User: The target is a STAS domain-containing protein from an Acidobacteriota bacterium. How does the starting design sit on it?

Target: MLRITRTDTNTEQKLILEGRLTRPWTADLASHWKETRCAHPERKFVVDLRGVVRIDSAGESVLALMKADGAEFLARGIRMRHLVRDLEMEAQEKDCSGGRTVGHSISTDEAHK

Starting minibinder: QDIYILDIYERKDGGLTLLKRIEYERDSPPESVKIRKAKKNGTVAVIIQEKNKTTIFFFKLKQ

Advisor: All structures and outcomes here are computed, not measured. The binder's fifth strand pairs with a target strand: binder Phe58, Ile56, Thr54 and the loop residue Asn52 form backbone hydrogen bonds with target Leu2, Ile4, Arg6 and Asp8, respectively. Binder Phe58 and Ile56 also reach helical residues of the target.

User: The first trial puts proline in place of binder Asn41, phenylalanine in place of Lys53, methionine in place of Ile56 and leucine in place of Phe59. What happens?

Advisor: This design is expected to be a weaker binder. No reliable pose emerges, so the cause is unclear. Three substitutions affect the pairing strand, including position 56, where isoleucine lies against target His32.

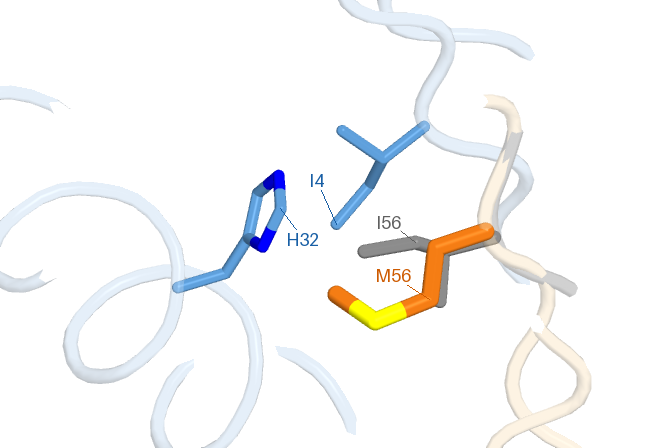
Methionine in place of Ile56 near target Ile4 and His32, with the old side chain gray, the new one orange and target residues blue. Only one of the repeated predictions is pictured each time, with dashes for its possible hydrogen bonds; the text goes by what most predictions agree on, which may be fewer bonds.

User: What about methionine in place of Phe58 and tyrosine in place of Phe59?

Advisor: The calculation disfavors the pair and finds no convincing pose. Originally, Phe58 nestles among target Leu2, Ile4, Trp25 and Asp28, while Phe59 touches Met1. Flexible methionine may fill that site less well, but either substitution could be responsible.

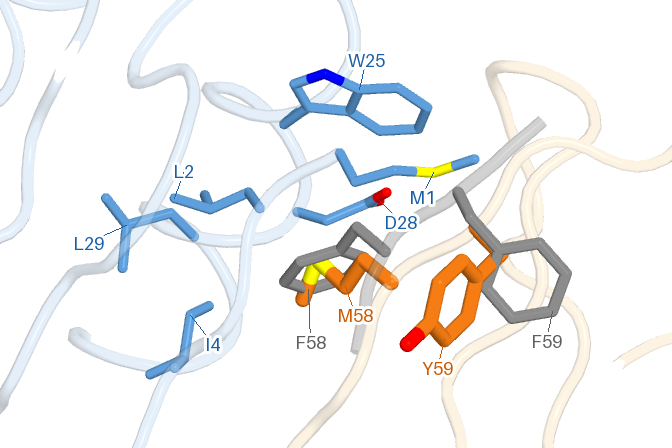
Methionine and tyrosine in place of Phe58 and Phe59, with target Met1, Leu2, Ile4 and Trp25.

User: And threonine in place of Lys53?

Advisor: The prediction is essentially unchanged. Lysine rests on target Thr5 and Thr7, whereas threonine only grazes them, and binder Thr54 loses its packing against target Arg6. These contacts apparently matter little.

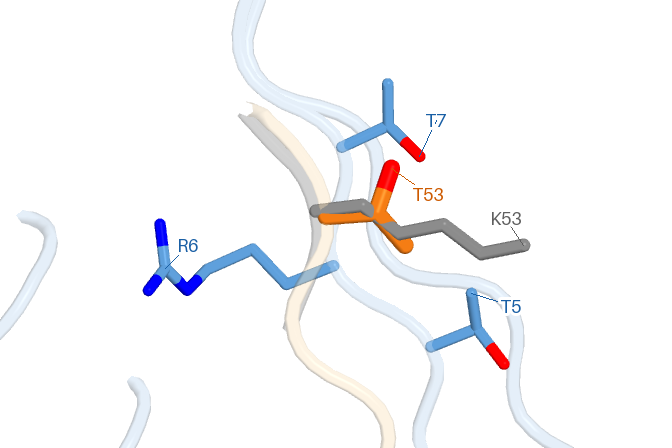
Threonine in place of Lys53, beside target Thr5, Arg6 and Thr7.

User: Isoleucine in place of Lys53?

Advisor: It is neither favored nor disfavored. Isoleucine also just brushes the target. Binder Asn52 gains a hydrogen bond to the backbone of target Asp8, while binder Arg26 approaches the like-charged target Arg3. Lysine's charge seems dispensable.

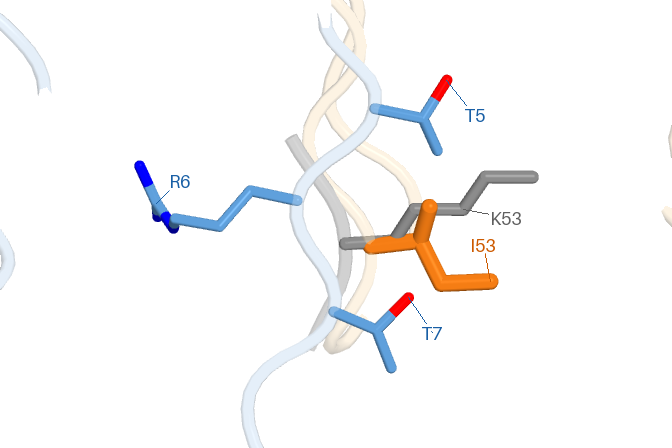
Isoleucine in place of Lys53, beside target Thr5, Arg6 and Thr7.

User: How does leucine in place of Phe57 fare?

Advisor: A weaker binder is expected, with no dependable pose. Phenylalanine lies across target Met1 and Arg3, and its broad ring probably covers those long side chains better than leucine can.

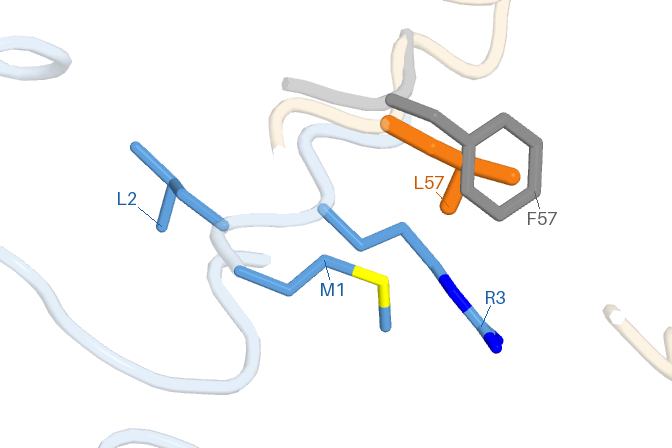
Leucine in place of Phe57, near target Met1, Leu2 and Arg3.

User: Next come isoleucine in place of Gln49, arginine in place of Lys53, methionine in place of Phe57 and histidine in place of Phe59.

Advisor: The combination is disfavored, and its placement is uncertain. It removes both rings that touch target Met1, along with a glutamine that skims Arg6. Losing Phe57 is a plausible cause, though not isolated here.

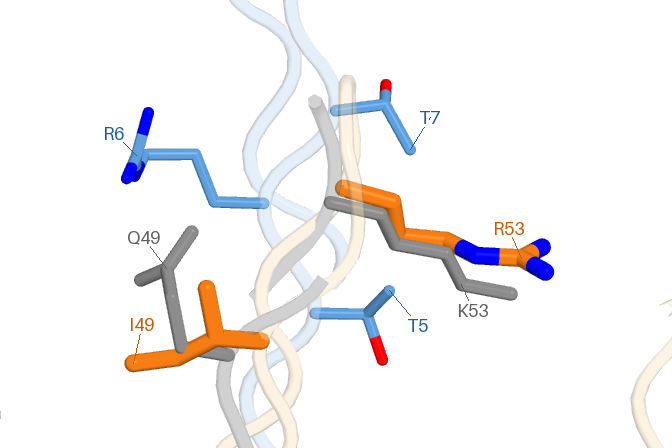
Arginine and isoleucine in place of Lys53 and Gln49, near target Thr5, Arg6 and Thr7.

User: What does threonine in place of Asn52 do?

Advisor: Predicted binding stays about level. The backbone hydrogen bond to target Asp8 gives way to light contact, suggesting that this end of the pairing contributes little.

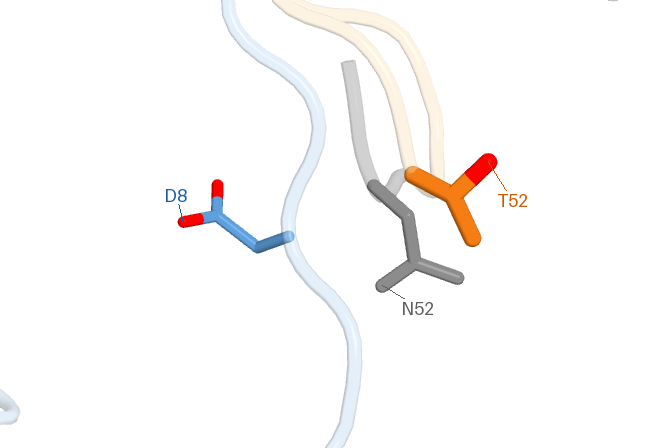
Threonine in place of Asn52, beside target Asp8.

User: And serine in place of Asn52?

Advisor: The calculation shows no real preference. Serine likewise gives up that bond and skims target Arg6, Thr7 and Asp8, so this loop seems tolerant of small polar residues.

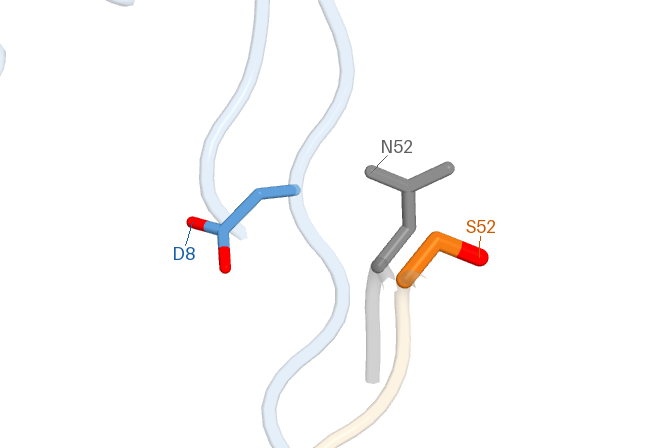
Serine in place of Asn52, beside target Asp8.

User: What about valine in place of Arg36, isoleucine in place of both Phe57 and Phe58, and tryptophan in place of Phe59?

Advisor: This is expected to bind more weakly, and no trustworthy pose results. Binder Arg36 has no steady contact to lose, so reshaping three interface rings is the likelier cause.

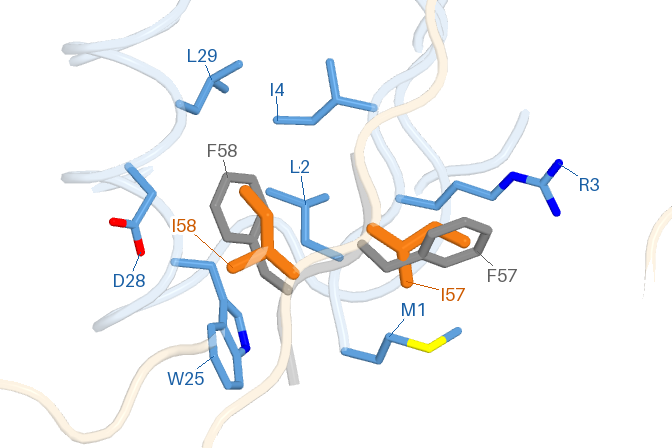
Isoleucines in place of Phe57 and Phe58, with target Met1, Arg3, Ile4 and Trp25.

User: Glutamate in place of Thr54?

Advisor: The calculation strongly favors it, making this the running best. Threonine hydrogen-bonds to target Arg6. Glutamate keeps the backbone pairing and packing, forms a salt bridge with that arginine and hydrogen-bonds to target His32. Its reach and negative charge probably suit both partners. Binder Phe58 also gains contact with target Leu29.

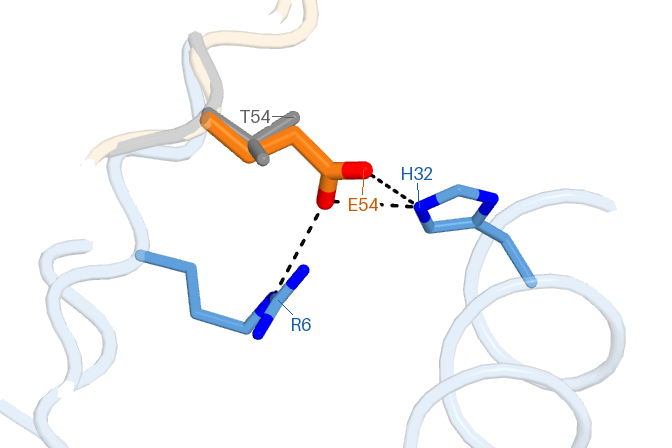
Glutamate in place of Thr54, with target Arg6 and His32.

User: With Glu54 carried forward, what about alanine in place of Lys60?

Advisor: Expected binding hardly moves, so the lysine stays. It only grazes target Pro24 and Trp25, and alanine still brushes Trp25, so little is lost.

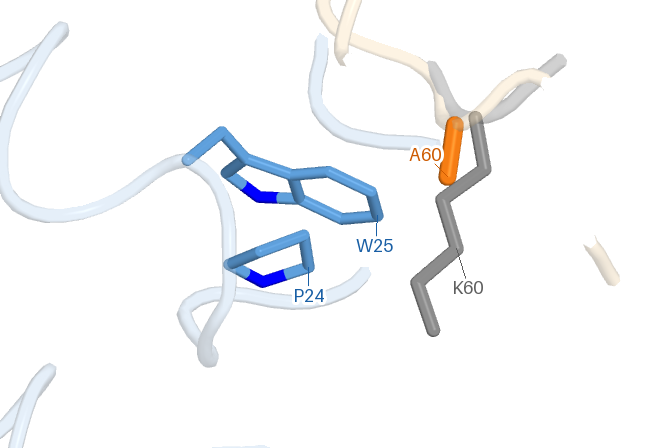
Alanine in place of Lys60, near target Pro24 and Trp25.

User: Leucine in place of both Phe58 and Phe59?

Advisor: That is expected to be a weaker binder. Leu58 misses target Leu29, and Leu59 scarcely reaches Met1, suggesting that the smaller side chains underfill the interface. Binder Asn41 also loses contact with target Pro24, and binder Thr43 its hydrogen bond to target Asp28.

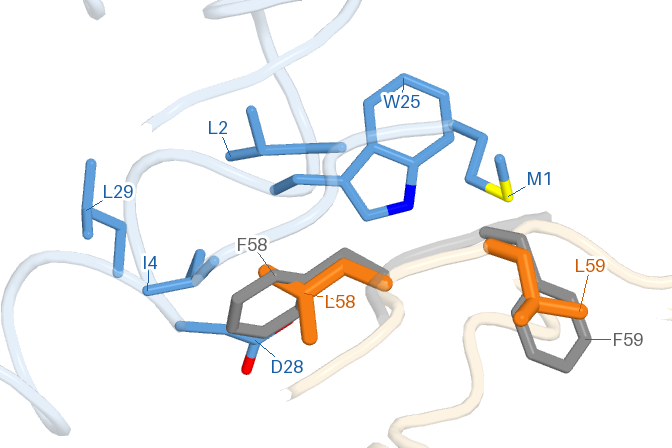
Leucines in place of Phe58 and Phe59, with target Met1, Trp25 and Leu29.

User: Now take serine in place of binder Tyr24, isoleucine in place of Pro30, threonine in place of Asn52 and alanine in place of Lys60.

Advisor: Together they are favored, and all four enter the running best. None touches the target more than lightly, before or after. Binder Thr43 gains packing on target Trp25, but the contacts do not reveal which substitution helps.

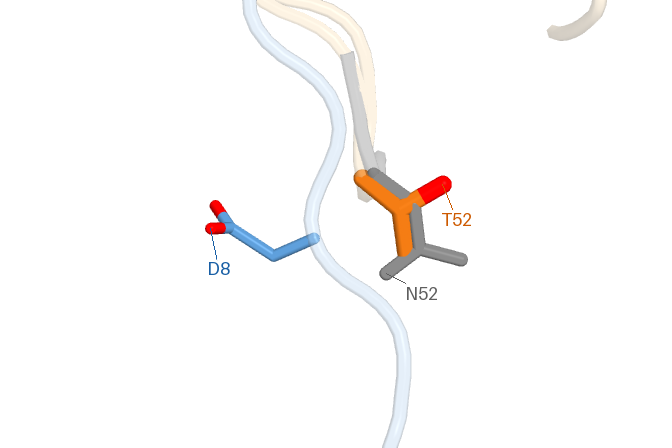
Threonine in place of Asn52, beside target Asp8.

User: Tyrosine in place of Phe57, with histidine in place of Phe58?

Advisor: A much weaker binder is expected. Tyr57 adds a hydrogen bond to target Arg3, but His58 misses Leu29, the pose shifts, and binder Thr43 loses its bond to target Asp28. Polar histidine may suit this largely hydrophobic site poorly, though the two effects cannot be separated.

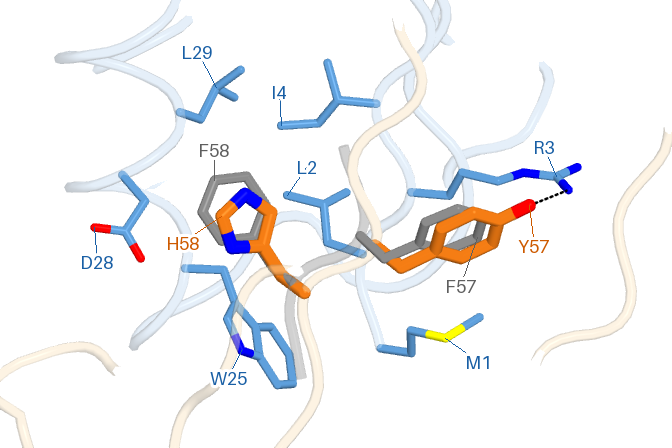
Tyrosine and histidine in place of Phe57 and Phe58, with target Arg3, Trp25 and Leu29.

User: Leucine in place of both Glu54 and Ala60?

Advisor: The calculation heavily disfavors this. Leu60 packs on target Trp25, but Leu54 can form neither the salt bridge to Arg6 nor the hydrogen bond to His32. The pose moves, separating binder Thr43 and Phe58 from target Asp28 and Leu29, respectively. Losing the charge probably hurts, although Leu60 may contribute.

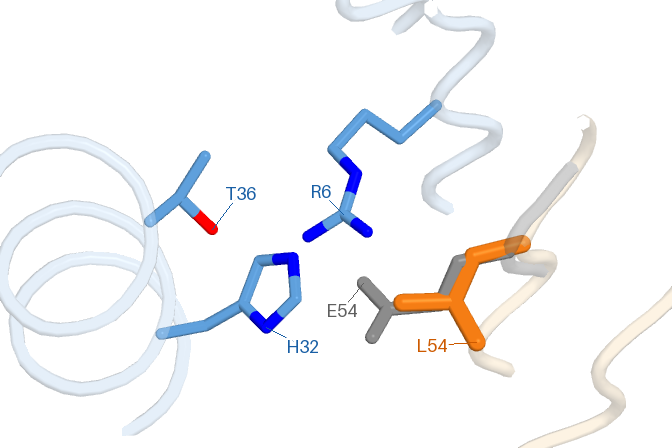
Leucine in place of Glu54, with target Arg6, His32 and Thr36.

User: Serine in place of Ala38 and leucine in place of Ile56?

Advisor: This is expected to be a stronger binder and becomes the running best. Position 38, on the binder's third strand, still grazes target Asp28, while position 56 still pairs with Ile4 and rests on His32. The unchanged contacts leave the gain unexplained.

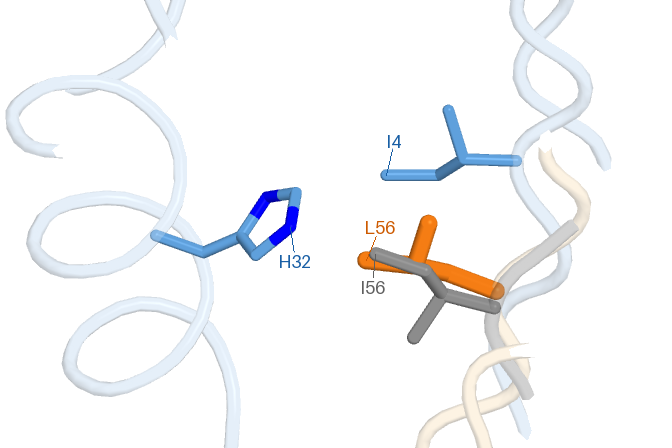
Leucine in place of Ile56, with target Ile4 and His32.

User: And leucine in place of Phe58 alone?

Advisor: It is disfavored. Leucine retains the backbone bond and packing on target Leu2, Ile4, Trp25 and Asp28, but loses Leu29. The larger ring seems to fill this site better.

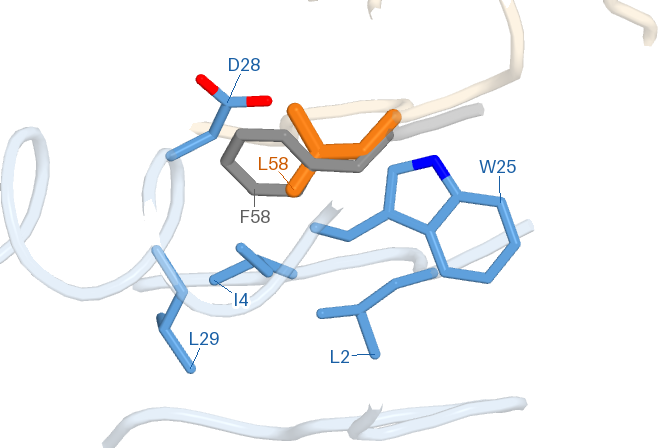
Leucine in place of Phe58, with target Leu2, Ile4, Trp25, Asp28 and Leu29.

User: Which design is best overall, and what does this target want?

Advisor: The best carries Ser24, Ile30, Ser38, Thr52, Glu54, Leu56 and Ala60, and is expected to be a much stronger binder than the start: QDIYILDIYERKDGGLTLLKRIESERDSPIESVKIRKSKKNGTVAVIIQEKTKETLFFFALKQ

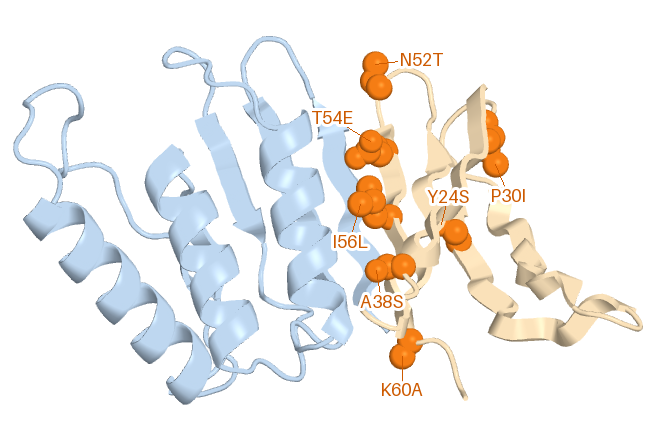
The whole final complex, with the target pale blue, the binder pale orange and side chains that differ from the start as orange spheres.

The predictions favor a binder strand paired with target Leu2, Ile4 and Arg6. On that strand they favor phenylalanine at 58, reaching target Trp25 and Leu29, phenylalanine at 57 over Met1 and Arg3, and an aliphatic residue at 56 against His32. Glutamate at 54, beside target Arg6, gives the clearest single gain, although its salt bridge and His32 hydrogen bond do not appear in the final model. That confidently predicted interface also has binder Asn41 and Thr43 hydrogen-bonding to target Asp28, and binder Glu25 and Arg36 forming salt bridges with target Arg3 and Glu35, respectively.

Binder positions 52 and 53 tolerate several side chains, and 60 accepts alanine. The predictions argue against shrinking Phe57 or Phe58 and, less certainly because other substitutions come along, against replacing Phe59 or making position 54 hydrophobic.